This site on a thioredoxin family protein from Bacteroidota posed a mixed chemical problem. Positively charged arginines and polar loop residues lay beside an exposed tryptophan and isoleucine, so a binder had to cover greasy surface while satisfying groups that normally hydrogen-bond to water.

Target sequence: MKWIELKEAGQLEAINKASSEKAQIIFKHSTQCNISADAMDEMNKMDAEAWYLDLLAHRDISNLIAEQYQIRHQSPQVLVIKNNEVVYHESHWRIKAEVIKEASAS

Starting nanobody (VHH): QVQLQESGGGLVQPGGSLRLSCAASGSVVRSSDVGWYRQAPGKQREPVAISYVDGRTAYAEPVKGRFTISRDNAQNKVYLQMNSLKPEDTAVYYCWLQNTEEYYESWGQGTQVTVSS

A model of the two together, with the target as the first chain:
Amino acid sequence: MKWIELKEAGQLEAINKASSEKAQIIFKHSTQCNISADAMDEMNKMDAEAWYLDLLAHRDISNLIAEQYQIRHQSPQVLVIKNNEVVYHESHWRIKAEVIKEASAS
Amino acid sequence: QVQLQESGGGLVQPGGSLRLSCAASGSVVRSSDVGWYRQAPGKQREPVAISYVDGRTAYAEPVKGRFTISRDNAQNKVYLQMNSLKPEDTAVYYCWLQNTEEYYESWGQGTQVTVSS
Repeated sequence: MKWIELKEAGQLEAINKASSEKAQIIFKHSTQCNISADAMDEMNKMDAEAWYLDLLAHRDISNLIAEQYQIRHQSPQVLVIKNNEVVYHESHWRIKAEVIKEASAS
Repeated sequence: QVQLQESGGGLVQPGGSLRLSCAASGSVVRSSDVGWYRQAPGKQREPVAISYVDGRTAYAEPVKGRFTISRDNAQNKVYLQMNSLKPEDTAVYYCWLQNTEEYYESWGQGTQVTVSS
């Protein structure tokens, strides 16, 4: 798994634009909970590239994601974006690498 | 900060039932995802059930059809009805809450459930 830090709001525009060429994965993570650590371990099973959002450091970006895509915030949360739309999202222990891989492939 | 306190654990025979309760110290259940996790001796903590703010519920496969999560937003309580209990359900059960508006989570201290003849 290759993690790219999502730490500036301007990166969301780049993610949306790139999503027209290749599925983009955003992973929201909190270092203060075991559920996020378990989800991180699940994500690391994939051979893929994803955007890492530190929820404690970048609450403003998390809020912008929820507003822009109209998807309620959850922690941890994964979003798969294609053509400027979220085609798959999941949270907590329901995050599974196999499902994310399938959503990303189409 | 929200404190969570579990109750209702105990010793029960296989096939029996228990109802766990979790009391939150503030009026936060209505705006939170809530749930139950468990940890058996020598094992990692595992999910049991979640009740989402939007009314959806989810269950871990080993407990589907036997356990039911419910919530009382007005009284700030979360419940786990456990039926048809098996020895493998023996664990410390933890109440969990994640406030989706304030970006925090809380864990209870745990209540022991022992299923044994």

All structures and outcomes were computed rather than measured, with each change in binding reflecting how a structure prediction model rated that variant's interface. Numbering is sequential along each chain rather than by an antibody scheme.

At the start, the binder's CDR1 met target Arg72 and Gln74, while CDR2 covered target His92, Trp93 and Arg94. CDR3 reached from target Cys33 to the helix bearing Arg59, and framework residues leaned on target Ile35 and Trp93. Each round mutated the best design so far, called the template.

## Round 1: position 103

Mutating tyrosine 103 to threonine in CDR3 ranked worse. The tyrosine had lain against target Arg59, Ser62 and His73 and hydrogen-bonded to Ser62 and Asn63. Threonine was probably too short to span that patch, although the variant could not be placed reliably.

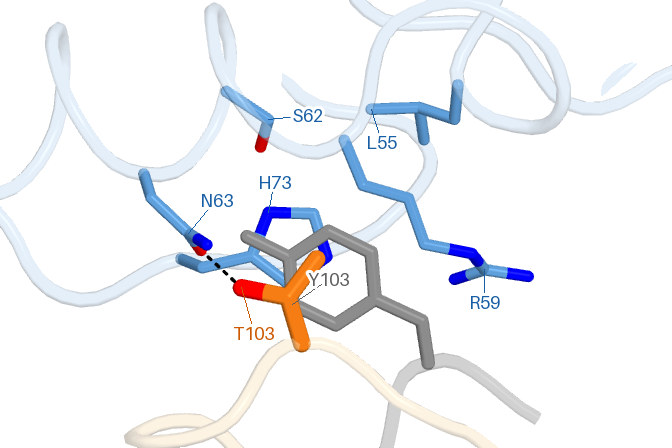
Tyrosine 103 (gray) to threonine (orange), with target Arg59, Ser62, Asn63 and His73 (blue). Each close-up shows one of several predicted models, with close polar atoms joined by dashes; the discussion ignores those that don't recur across predictions.

## Round 2: position 33

Changing aspartate 33 to tryptophan in CDR1 weakened the modelled interaction. Aspartate had formed a salt bridge with target Arg72 and a hydrogen bond with Gln74. The new pose was uncertain, but a neutral ring could not supply that charge pairing.

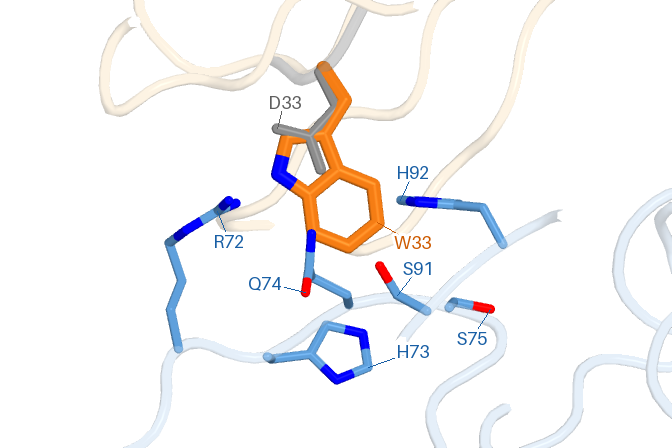
Aspartate 33 to tryptophan, overlaid on the earlier pose, near target Arg72, Gln74 and His92.

## Round 3: position 54

Aspartate 54 to glutamate in CDR2 ranked better and became the template. Aspartate had only grazed target Arg72, whereas glutamate formed a salt bridge, presumably because its extra methylene gave it the reach. Binder Tyr37 and Thr100 also gained packing on target Trp93 and His73, respectively.

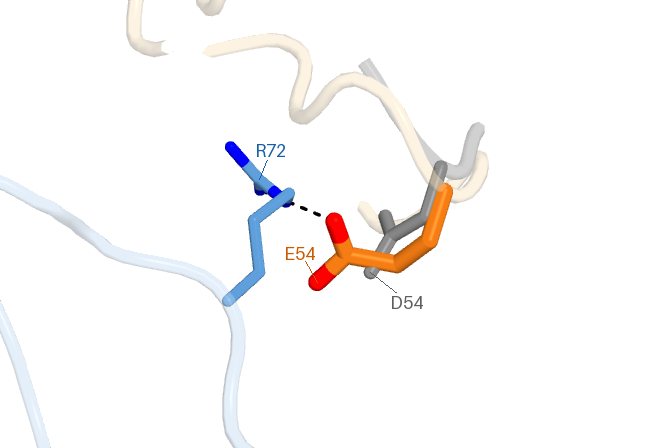
Aspartate 54 to glutamate beside target Arg72.

## Round 4: positions 53 and 102

Valine 53 to arginine in CDR2, with glutamate 102 to aspartate in CDR3, was predicted to be deleterious. Valine's packing against target Arg72 gave way to a likely repulsion between positive charges, and binder Tyr103 lost its hydrogen bond to target Ser62. Position 102 stayed peripheral, but neither mutation was tested alone.

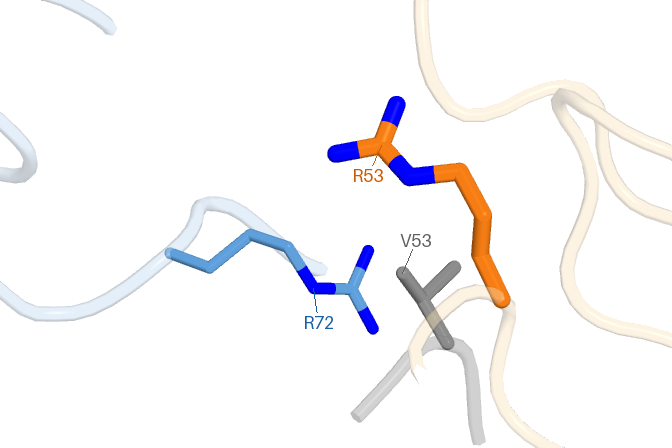
Valine 53 to arginine beside target Arg72.

## Round 5: positions 53 and 102

Valine 53 to glutamate, with glutamate 102 to tryptophan, ranked worse. Binder Glu53 gained a salt bridge to target Arg72, while the tryptophan scarcely met target Arg59. Binder Tyr37, Thr100 and Tyr103 all lost some packing, which may have outweighed the new bridge.

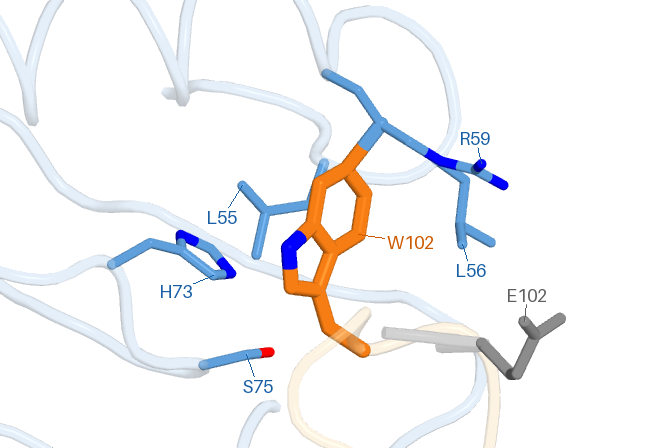
Glutamate 102 to tryptophan near target Leu55, Leu56 and Arg59, with the old binder overlaid on the new pose.

## Round 6: position 96

Tryptophan 96 to asparagine in CDR3 was predicted to be neutral and was not kept. The ring had covered target Ile35 and His92, whereas asparagine only brushed Ile35. A new hydrogen bond from binder Asp33 to target His92 may have offset the lost packing.

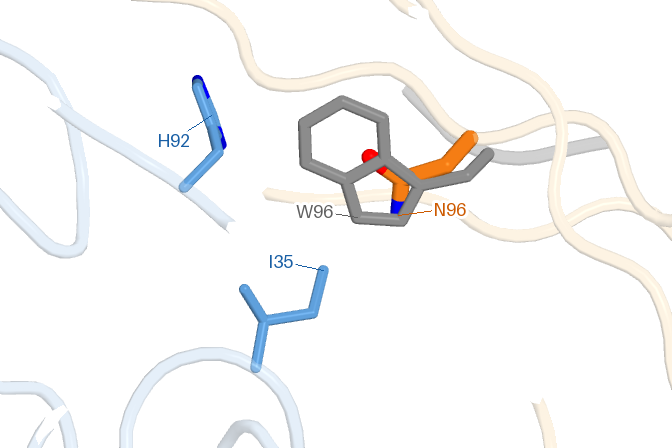
Tryptophan 96 to asparagine, with target Ile35 and His92.

## Round 7: position 98

Glutamine 98 to aspartate in CDR3 strengthened the modelled interaction and was carried forward. Both residues hydrogen-bonded to the backbone of target Ser75, but aspartate rested against His92 where glutamine had bonded to it. Binder Asp33 now bonded to that histidine, and binder Tyr52 to target Arg94. The shorter side chain may have let the surrounding polar network settle better.

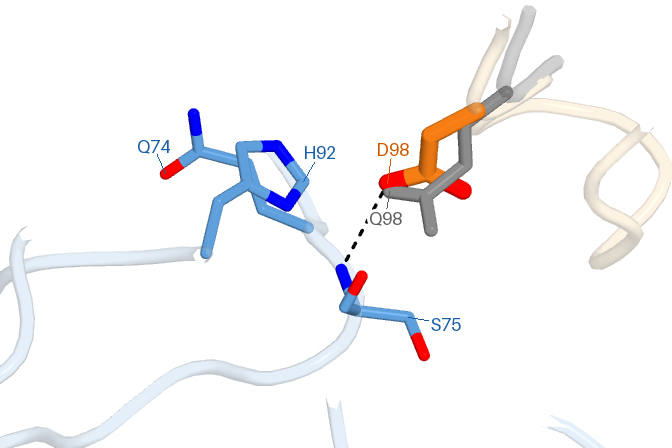
Glutamine 98 to aspartate, with target Gln74, Ser75 and His92.

## Round 8: position 33

Aspartate 33 to glutamate ranked far worse. Despite keeping the charge, glutamate lost the salt bridge to target Arg72 and the hydrogen bonds to Gln74 and His92, merely resting against the histidine. The added methylene that had helped at binder position 54 apparently pushed this carboxylate out of register.

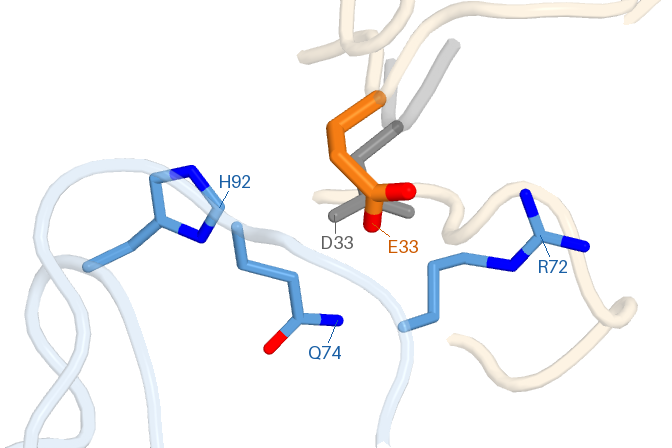
Aspartate 33 to glutamate among target Arg72, Gln74 and His92.

## Round 9: position 59

Tyrosine 59 to serine in CDR2 left the ranking about the same, so the template stood. Either residue only skimmed target Trp93, which suggested that the ring had contributed little.

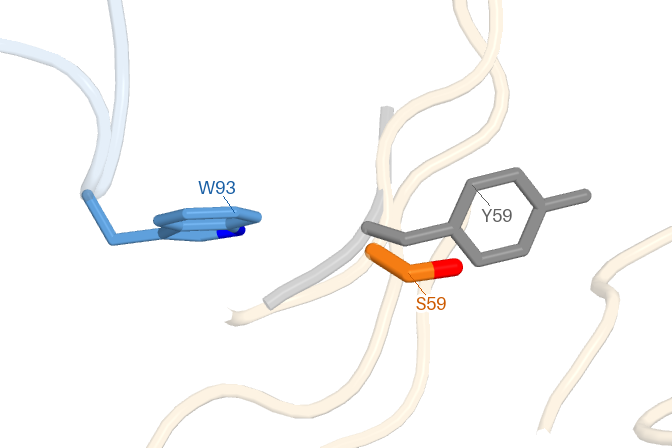
Tyrosine 59 to serine near target Trp93.

## Round 10: positions 98 and 100

Aspartate 98 to glutamate and threonine 100 to valine, both in CDR3, were predicted to destabilize the complex greatly. Glutamate bonded to target His92 but lost the Ser75 backbone bond, and valine largely gave up threonine's packing on target His73. Binder Asp33 also lost its bond to target His92. Either the longer acid or the missing hydroxyl could have disturbed this network.

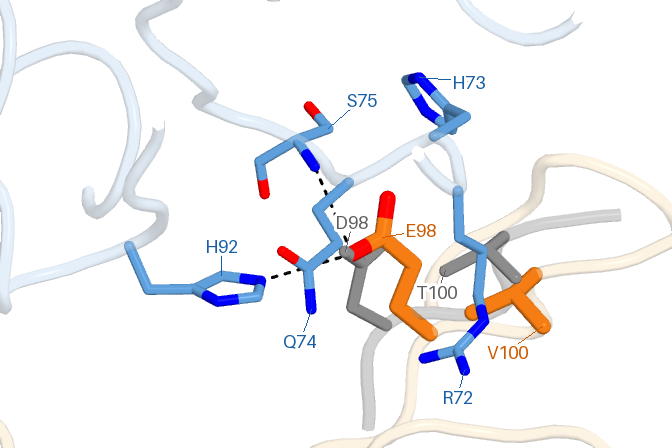
Aspartate 98 to glutamate and threonine 100 to valine, with target His73, Ser75 and His92.

## Round 11: positions 52 and 53

Tyrosine 52 to glutamate and valine 53 to isoleucine in CDR2 ranked far better, and both entered the template. Tyrosine's hydrogen bond to target Arg94 was exchanged for bonds to Gln74 and Ser91, despite the like charge of target Glu90 nearby. Isoleucine maintained the packing on target Arg72, now joined by binder Glu54. Better polar pairing and a snugger fit around the arginine were both plausible causes, and could not be separated.

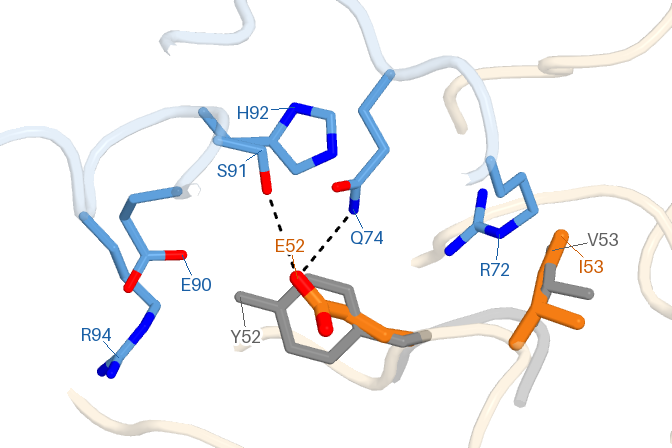
Tyrosine 52 to glutamate and valine 53 to isoleucine, with target Arg72, Gln74, Glu90 and Ser91.

## Round 12: position 33

With aspartate 33 to tyrosine, the modelled interaction got much weaker. Tyrosine still hydrogen-bonded to target Gln74 and packed on His92, but the Arg72 salt bridge disappeared. Binder Glu52 also lost its bond to target Gln74, suggesting that the ring crowded its neighbours.

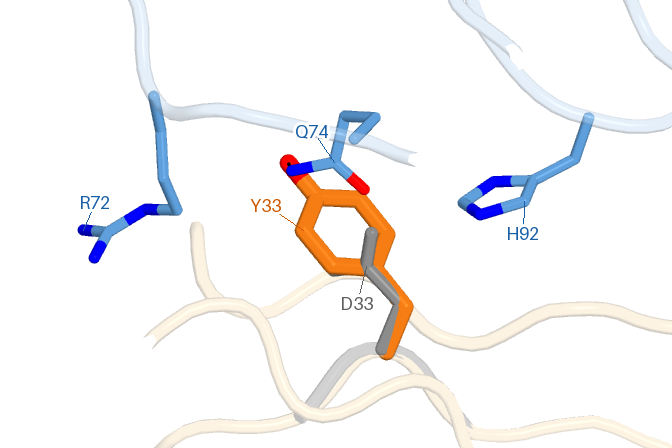
Aspartate 33 to tyrosine among target Arg72, Gln74 and His92.

## Round 13: positions 54 and 58

Glutamate 54 to arginine, with alanine 58 to valine in CDR2, was predicted to be strongly deleterious. A salt bridge to target Arg72 became an encounter between positive charges, while valine kept alanine's contacts with target Trp93 and Arg94. Charge reversal was the likelier cause, though it was not isolated.

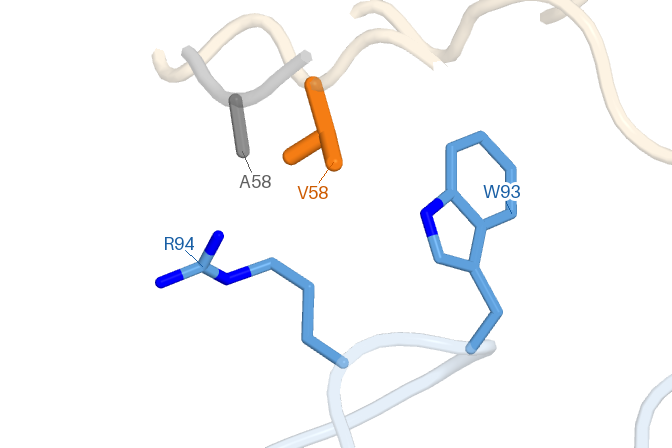
Alanine 58 to valine beside target Trp93 and Arg94.

## Round 14: positions 58 and 100

Alanine 58 to methionine plus threonine 100 to leucine ranked far worse. Methionine still lay against target Trp93 and Arg94. Leucine packed on target Arg72 and His73 but could not make the hydrogen bond to Arg72 that threonine had in this template. The lost hydroxyl, or added bulk at either position, may have been responsible.

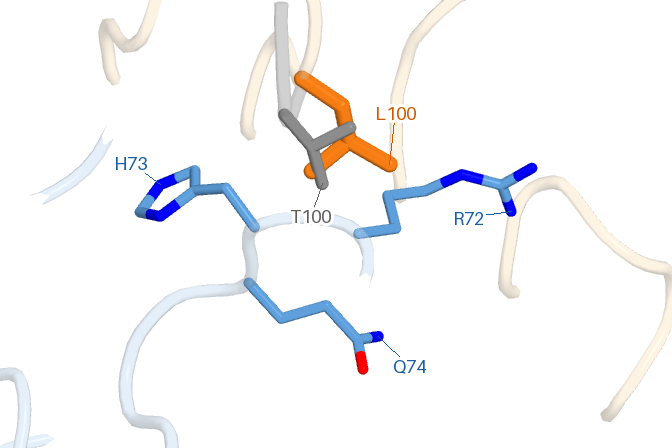
Threonine 100 to leucine, with target Arg72, His73 and Gln74.

## Round 15: position 102

Glutamate 102 to threonine was predicted to destabilize the complex. A marginal contact with target Arg59 became a hydrogen bond through the binder's backbone. However, binder Asp98 lost its bond to target Ser75 and binder Thr100 its packing on target His73, hinting at an unfavorable shift in CDR3.

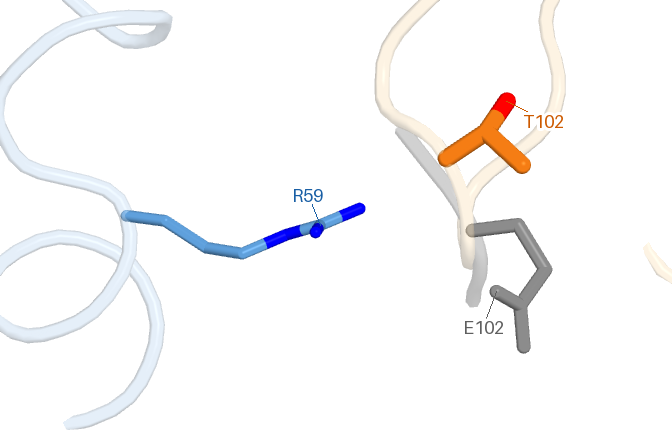
Glutamate 102 to threonine near target Arg59.

## Round 16: position 58

Alanine 58 to aspartate made no appreciable predicted difference, and alanine stayed. Aspartate preserved the packing on target Trp93 and Arg94 and added a salt bridge to the latter. That bridge perhaps only repaid the cost of stripping water from the charges.

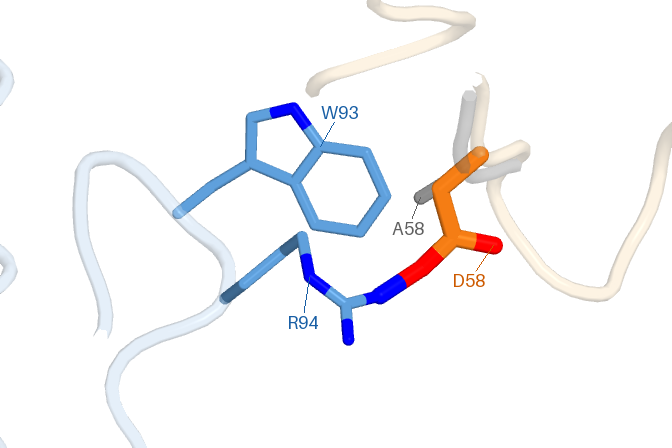
Alanine 58 to aspartate beside target Trp93 and Arg94.

## Round 17: position 53

Isoleucine 53 to glutamate weakened the modelled interaction. Glutamate kept the packing on target Arg72 and added a salt bridge, but binder Asp98 lost its bond to the target's Ser75 backbone. With binder Asp33 and Glu54 already pairing with that arginine, another acid may have concentrated too much negative charge.

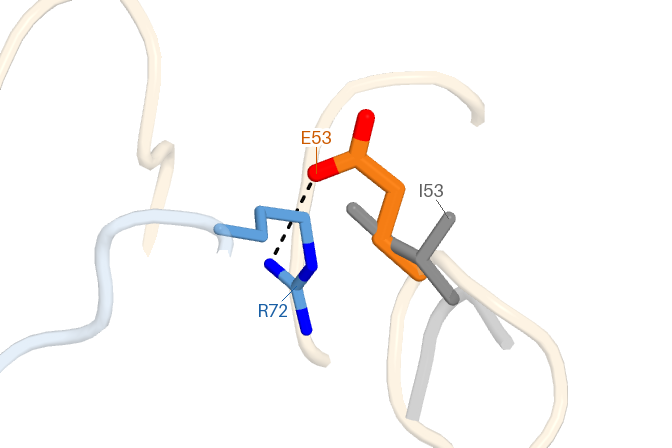
Isoleucine 53 to glutamate beside target Arg72.

## Round 18: positions 50 and 105

Isoleucine 50 to valine in CDR2 and glutamate 105 to glutamine in CDR3 were together predicted to be beneficial, and both were kept. Valine left target His92 but stayed on Trp93, which binder Tyr37 now reached again. Glutamine touched target Cys33 as glutamate had. Trimming the side chain may have made room around the tryptophan, though removing a charge could also have helped.

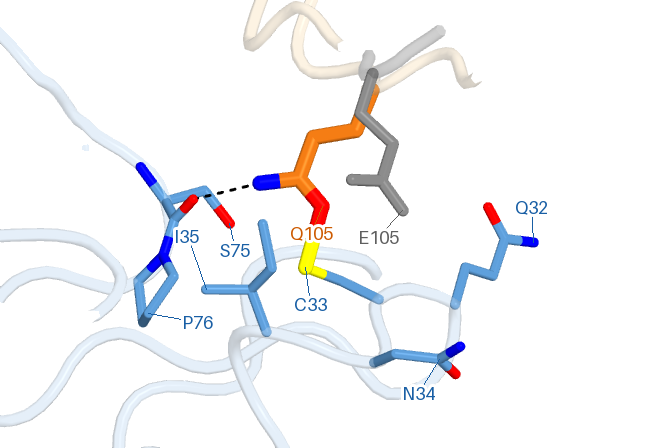
Glutamate 105 to glutamine, with target Cys33, Asn34 and Ile35.

## Round 19: positions 50 and 59

Valine 50 to tyrosine, with tyrosine 59 to leucine, ranked worse. The new ring extended the packing from target Trp93 to Arg94, while binder Asp98 lost its packing on target His92. Leucine, like its predecessor, hardly reached target Trp93, so bulk at position 50 was the more plausible, though unproven, cause.

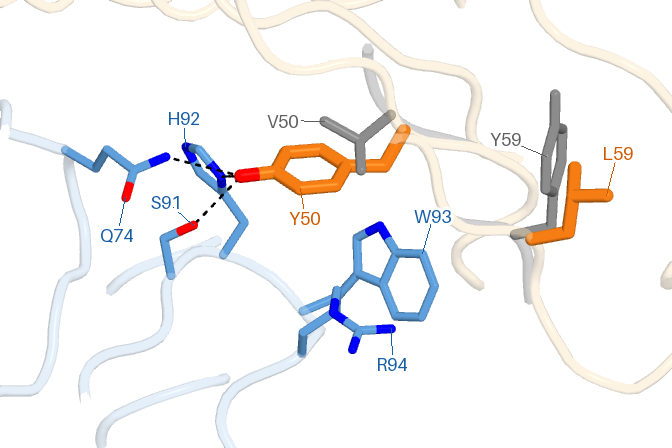
Valine 50 to tyrosine and tyrosine 59 to leucine, with target His92, Trp93 and Arg94.

## The best design and its lessons

The round 18 template was the best overall, ranking far better than the start with a confidently predicted interface. It carried Val50, Glu52, Ile53, Glu54, Asp98 and Gln105.

Final sequence: QVQLQESGGGLVQPGGSLRLSCAASGSVVRSSDVGWYRQAPGKQREPVAVSEIEGRTAYAEPVKGRFTISRDNAQNKVYLQMNSLKPEDTAVYYCWLDNTEEYYQSWGQGTQVTVSS

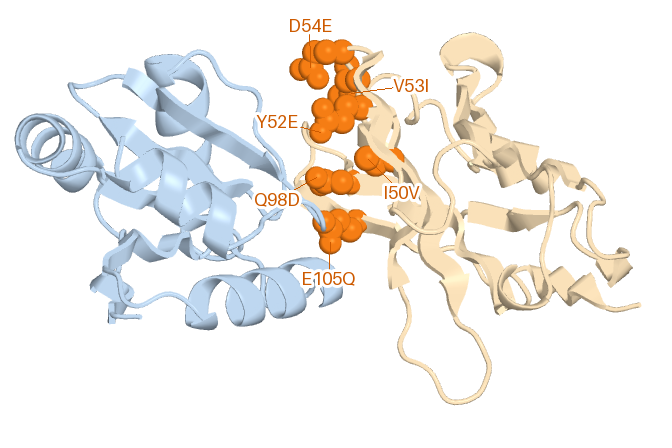
The final complex, with the target pale blue, the binder pale orange and the mutated side chains as orange spheres.

The predictions favored precisely placed acids around the target's Arg72 to Ser75 loop and His92. That meant short aspartates at binder positions 33 and 98, a longer glutamate at 54, and Glu52 together with an aliphatic residue at 53. They also favored keeping binder Tyr103 against the target helix, and the best design covered target Trp93 with Tyr37, Pro47 and a compact Val50. The single mutations tried at binder positions 58, 59 and 96 mattered little.

The predictions disfavored every replacement tried for binder Asp33 or Glu102, along with variants carrying arginine at 53 or 54, a hydrophobic residue in place of Thr100, or tyrosine at 50, though several of these appeared only in pairs. Extra salt bridges from 53 or 58 brought no predicted gain, so the favored binder had acids of the right length in specific places rather than as many as possible.